Client: What is the target, and where is its site?

Consultant: It is a lipoyl-binding domain-containing protein from Sphingomonadaceae. The site combines hydrophobic side chains with acidic loops. All structures and binding outcomes here are computed, with nothing measured.

Client: These are the sequences.

Target: MSSTEIRVPDGIADEETEIVVANWLVDEGDHVDADDVVCELMVTKVTFEVPAPASGVLQQRASVEDIVAVGDLLGVIVAE

Starting 92-residue minibinder: DLEEIRRLAFELARARSRREAERVKERIKRVARRMGYNVRVAIRIRPKRDGFDEDRKILVNMWRGDYVLIFVVEGSPSEGYRLRFRRLRVPN

Predicted structure:
């Protein structure tokens, strides 16, 4: 049984600007296919989509309205 | 007004429960929306390694058209809190 981490991508914010978890598009425990958009991050007024890196069952590890940083864990996809 | 947003951001940083934090977030959102802004409020709380305190960060993003106002309150109960304010223009 394997798992794949979903982490905050780099390159979406400069060093002074916070990144916020704006929305989860997939519920905790639901199945996702690779490349499905699972989460939206917001930087100032701009939204960035985060795709699933693998297929499996989503575990959310960050919450909507959390402040996050590059490399922070957003979630885990567990292979079925 | 912006001074009320500033005051509420400090109040949010000092919130002592999840329920109080949610109430203050909603007040911030209502004030910002009455001023004509879209708004997002976010928080991060991390226990300090010494176990006596916690680092807190509060973000209030307000935007209208290309213009963005950002309030960040950072600190801890033991050290107090400080505010940074930024005014940006972010086209489209």
């Amino acid at each position: 049984m394997s798992s794949t981490e979903i982490r905050v991508p780099d390159g979406i914010a400069d060093e002074e600007t916070e990144i916020v978890v704006a929305n989860w598009l997939v519920d905790e425990g639901d199945h996702v296919d690779a490349d499905d958009v699972v989460c939206e991050l917001m930087v100032t007024k701009v939204t960035f989509e985060v795709p699933a890196p693998a297929s499996g069952v989503l575990q959310q590890r960050a919450s909507v309205e959390d402040i996050v940083a590059v490399g922070d864990l957003l979630g885990v996809i567990v292979a079925e | 007004d912006l001074e009320e947003i500033r005051r509420l951001a400090f109040e949010l940083a000092r919130a002592r429960s999840r329920r109080e934090a949610e109430r203050v977030k909603e007040r911030i959102k209502r004030v910002a929306r009455r001023m004509g802004y879209n708004v997002r409020v976010a928080i991060r709380i991390r226990p300090k390694r010494d176990g006596f305190d916690e680092d807190r960060k509060i973000l209030v993003n307000m935007w209208r058209g290309d213009y963005v106002l950002i309030f960040v309150v950072e600190g801890s109960p033991s050290e107090g809190y400080r505010l940074r304010f930024r005014r940006l223009r972010v086209p489209n």

Call the best design so far the parent. Would G to Y at position 65, in a binder loop, tighten or loosen its grip?

Consultant: Neither, the prediction says. Glycine grazes target K45, and tyrosine makes a backbone hydrogen bond to it, with no clear benefit. The parent stays.

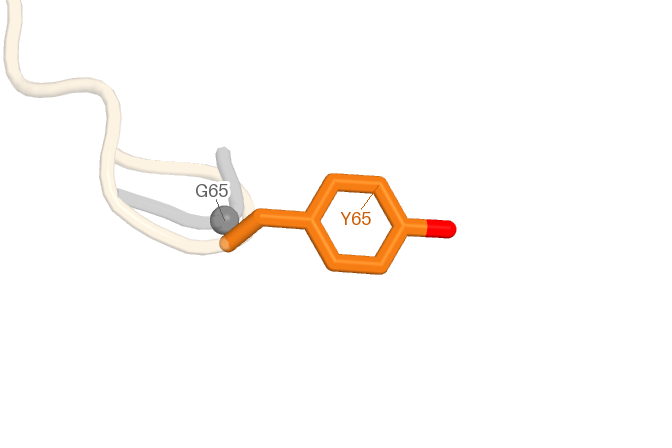
G to Y at position 65, with no target residue near enough to draw; close-ups show old side chains gray, new ones orange and target residues blue. Each close-up shows one of several predicted models, with close polar atoms joined by dashes; the description keeps to bonds found in a majority of the models.

Client: What is your best estimate for K to G at position 25, in the binder's second helix?

Consultant: Binding weakens, by this estimate. Lysine's salt bridge to target E65 disappears, as do two hydrogen bonds from the binder's first strand, despite a new one to target E16. Glycine may also destabilize the helix. Lysine stays.

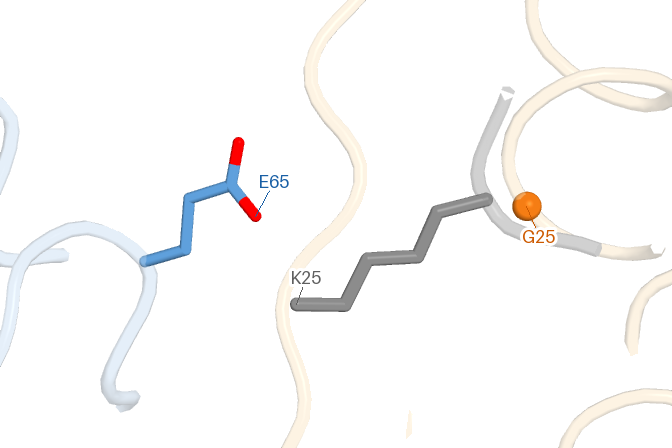
K to G at position 25, with target E65.

Client: If R to V at position 86, in the fourth strand, were the only mutation, would binding remain the same?

Consultant: No, it is predicted to decrease. Arginine hydrogen-bonds to target T17 and the backbone of target E16, whereas valine only brushes E16. Reaching that loop probably takes a long hydrogen-bond donor, so arginine remains.

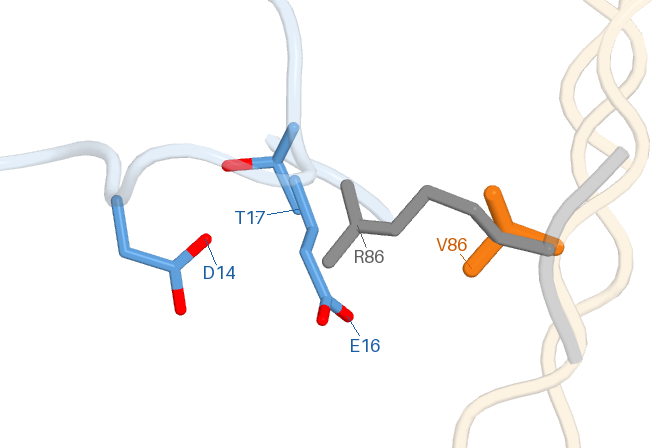
R to V at position 86, with target D14, E16 and T17.

Client: Would V to L at position 31, in the second helix, tighten or loosen the grip?

Consultant: Neither, in the model. Both residues lack lasting contact with the target, and the parent is unchanged.

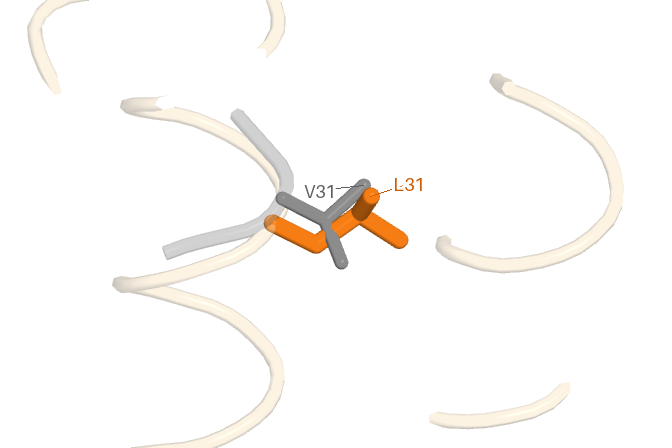
V to L at position 31, with no target residue near enough to draw.

Client: Could you estimate the effect of L to I at position 59, in the second strand?

Consultant: Predicted binding weakens sharply. Leucine rests against target E18 and I67, but the isoleucine variant cannot be placed reliably on the target. Branching nearer the backbone may spoil the fit, though there are no dependable contacts to confirm that. Leucine stays.

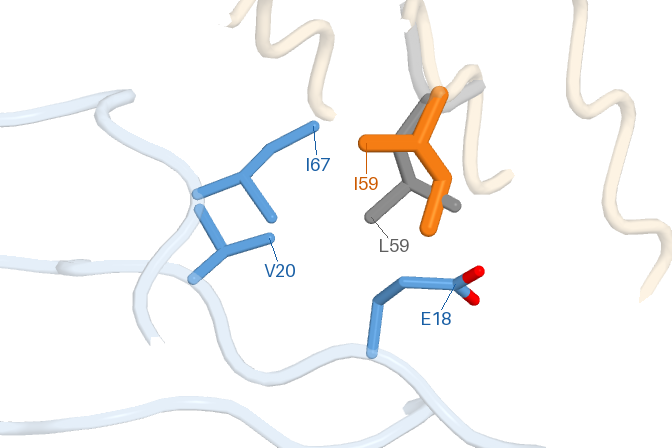
L to I at position 59, with target E18, V20 and I67.

Client: With A to L at position 42, in the first strand, would binding remain the same?

Consultant: No, a large decrease is expected. Leucine touches target V20, E65 and I67 just as alanine does, but binder K25 and K29 lose their salt bridges to E65. The extra bulk probably shifts the binder, and a new bridge from binder R86 to target D14 does not compensate. Alanine remains.

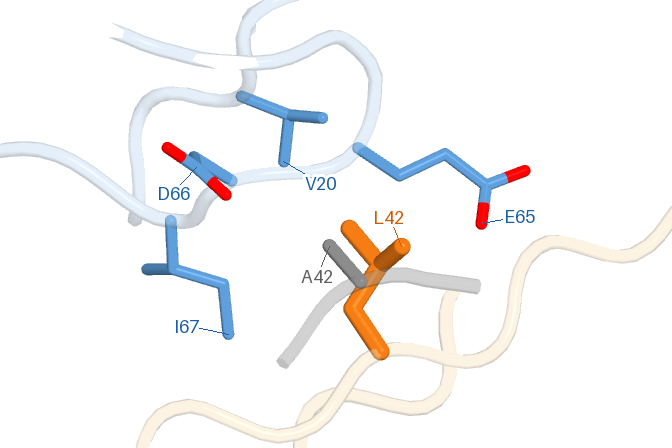
A to L at position 42, with target V20, E65, D66 and I67.

Client: Would L to E at position 59 tighten or loosen the grip?

Consultant: Loosen it, by prediction, though less than isoleucine does. Glutamate keeps leucine's contact with target E18 but loses target I67. An acid likely suits neither the negative neighbor nor the hydrophobic one. Binder R46 gains a salt bridge to target D72, yet the parent stands.

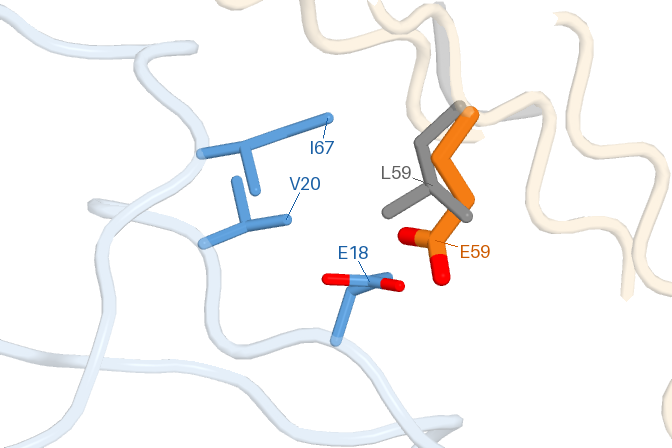
L to E at position 59, with target E18, V20 and I67.

Client: Your estimate for K to A at position 57, in the second strand?

Consultant: Binding weakens, as computed. Lysine lies against target E18 and I67 and forms a salt bridge with E18, while alanine just grazes I67. Both length and charge seem useful, and lysine is kept.

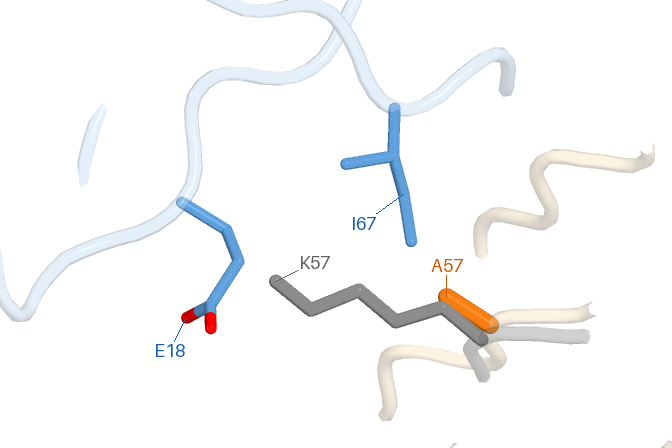
K to A at position 57, with target E18 and I67.

Client: Would binding stay the same with R to H at position 40, in the first strand?

Consultant: No, it is predicted to fall steeply. Arginine spans target V20, A22 and M42 and hydrogen-bonds to the A22 backbone. Histidine retains only M42, perhaps because its shorter, rigid ring cannot lie along the patch. Binder I43 also loses its backbone bond to target I67. The parent stays.

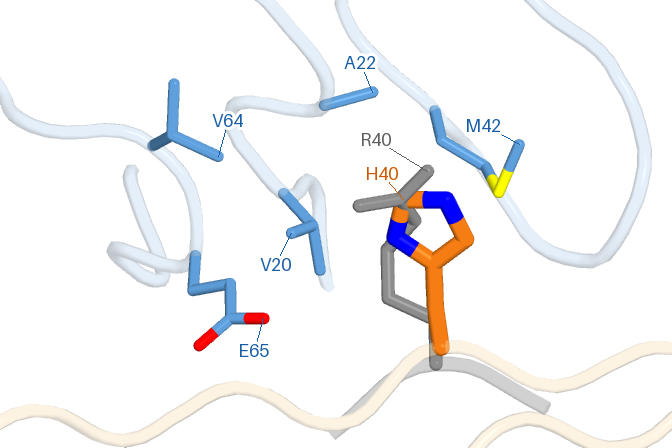
R to H at position 40, with target V20, A22 and M42.

Client: Would R to N at position 86 tighten or loosen the grip?

Consultant: Loosen it greatly, in the model. Asparagine loses arginine's hydrogen bonds to target E16 and T17, hardly reaching E16, so polarity alone seems insufficient. The contacts do not clearly explain why it fares worse than valine. Arginine stays.

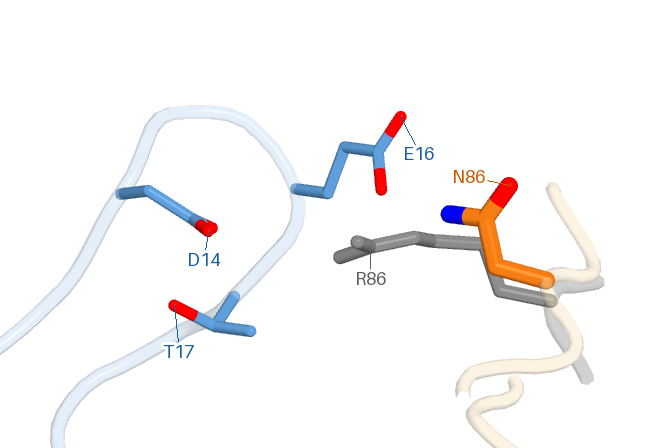
R to N at position 86, with target D14, E16 and T17.

Client: What do you estimate for I to S at position 43, in the first strand?

Consultant: Binding strengthens, by this estimate. Both residues pair backbone to backbone with target E65 and I67, so the contacts leave the gain unexplained. This variant becomes the parent.

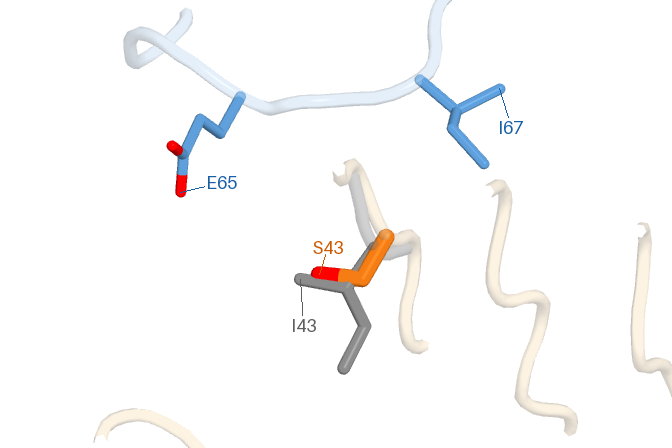
I to S at position 43, with target E65 and I67.

Client: If A to V at position 42 were the only difference from this parent, would binding remain the same?

Consultant: No, predicted binding drops heavily. Valine adds target I67 to alanine's contacts here, V20 and E65. As with leucine, however, binder K25 and K29 let go of E65. Even modest extra bulk appears too much, so alanine remains.

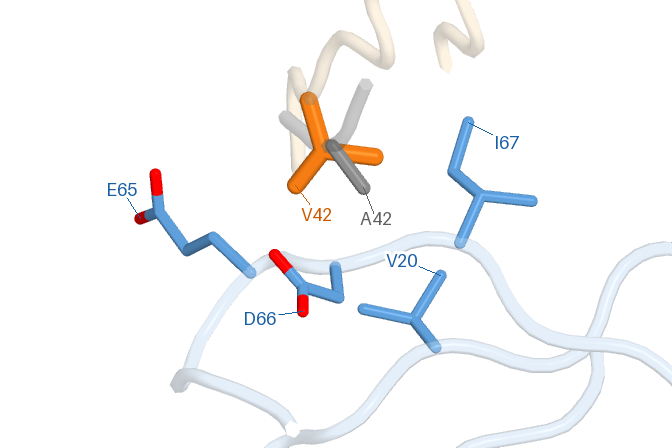
A to V at position 42, with target V20, E65, D66 and I67.

Client: Would R to M at position 40 tighten or loosen the grip?

Consultant: Tighten it, the prediction says. In this parent, arginine touches target V20 and A22 and hydrogen-bonds to the A22 backbone. Methionine gives up that bond but covers both residues plus target M42. A flexible, nonpolar chain plausibly suits this hydrophobic patch. The mutation joins S43 in the new parent.

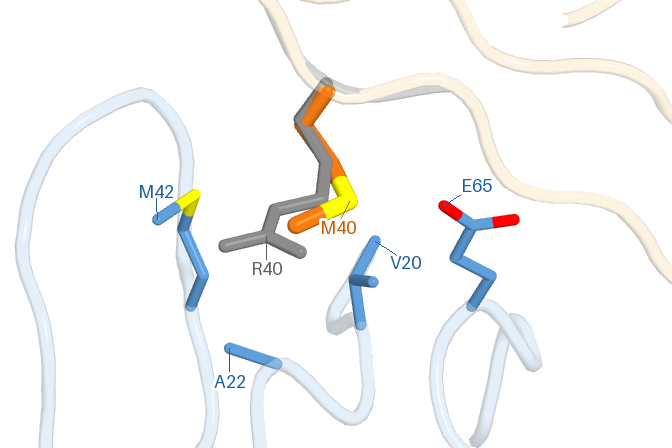
R to M at position 40, with target V20, A22 and M42.

Client: Could you estimate the effect of S to P at position 43?

Consultant: Binding weakens severely, by this estimate. Serine's backbone bonds to target E65 and I67 give way to simple packing against I67. Proline has no backbone NH to donate, which likely disrupts the pairing, although binder R44 picks up a backbone bond to E65. Serine stays.

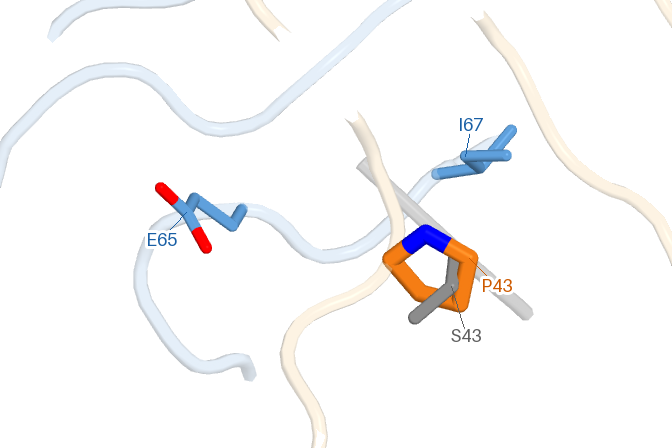
S to P at position 43, with target E65 and I67.

Client: With N to L at position 61, in the second strand, would binding remain the same?

Consultant: Yes, roughly, as modelled. Asparagine's hydrogen bond to the backbone of target T44 is traded for packing against target M42 and T44. Binder V68 loses touch with T44, and binder R86 loses a salt bridge to target E16. Gains and losses may cancel, and the parent stands.

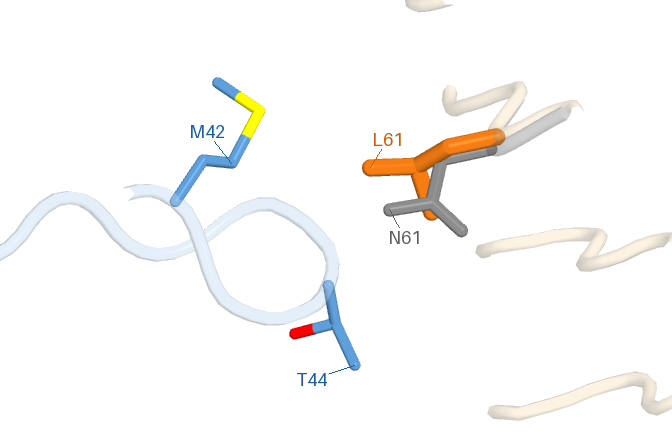
N to L at position 61, with target M42 and T44.

Client: Would V to N at position 41, in the first strand, tighten or loosen the grip?

Consultant: Loosen it drastically, by prediction. Valine only skims target E65, yet the asparagine variant has no trustworthy bound arrangement. That slight contact cannot explain the loss; valine may instead support the binder's own strand. It is kept.

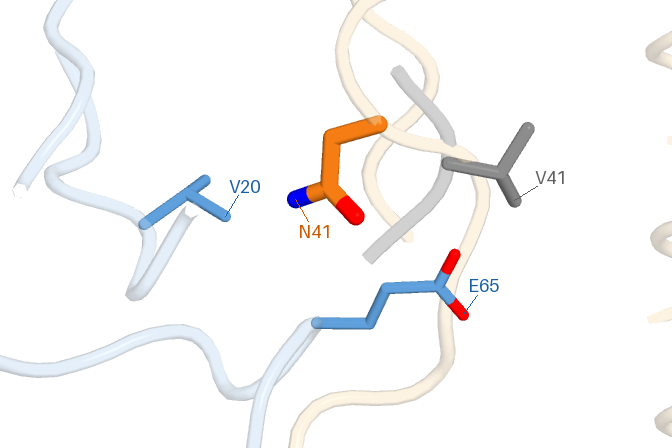
V to N at position 41, laid onto the parent's pose, with target V20 and E65.

Client: And your estimate for K to R at position 29, in the second helix?

Consultant: Binding is preserved, by this estimate. Either residue forms a salt bridge with target E65, so both positive side chains seem to serve. The parent keeps lysine.

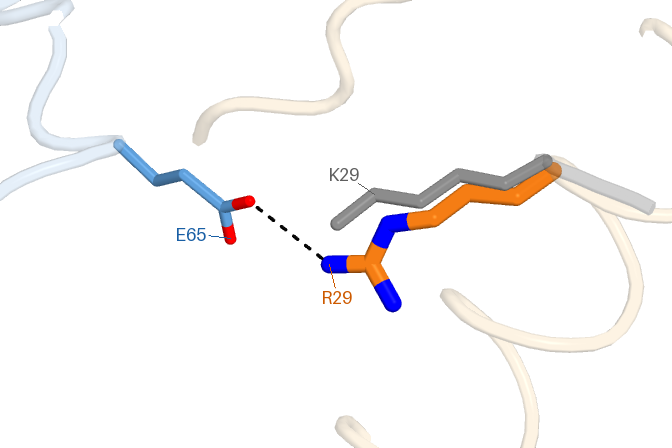
K to R at position 29, with target E65.

Client: Which design comes out best?

Consultant: The one carrying I to S at position 43 and R to M at position 40. It is predicted to bind far better than the start, with a confidently modelled interface.

Final sequence: DLEEIRRLAFELARARSRREAERVKERIKRVARRMGYNVMVASRIRPKRDGFDEDRKILVNMWRGDYVLIFVVEGSPSEGYRLRFRRLRVPN

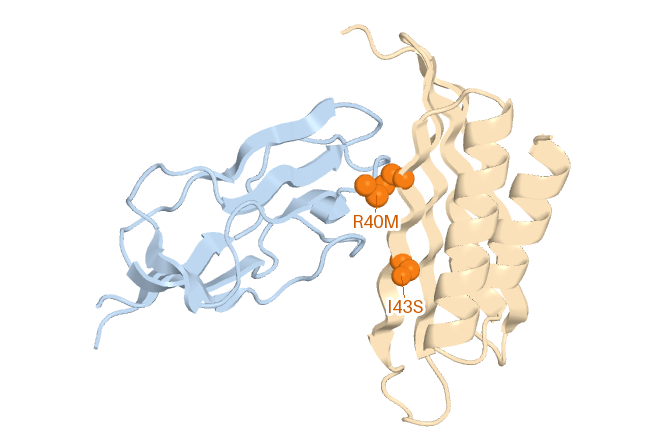
The final complex, with the target pale blue, the binder pale orange and the mutated side chains as orange spheres.

Client: What does this target want from a binder?

Consultant: The predictions favor a first strand with flexible, nonpolar M40 over target V20, A22 and M42, followed by V41, small A42, and S43 pairing its backbone with target E65 and I67. Binder L59 covers target E18 and I67.

Around these they favor long, positive side chains on the binder: K25 and either lysine or arginine at 29 for target E65, K57 for target E18, and R86 for target E16 and T17. Binder W63, V68 and V90 also pack around target K45, though no variant tests them.

The predictions argue against histidine at binder position 40, asparagine at 41, extra bulk at 42, proline at 43, isoleucine or glutamate at 59, and short replacements at 25, 57 and 86.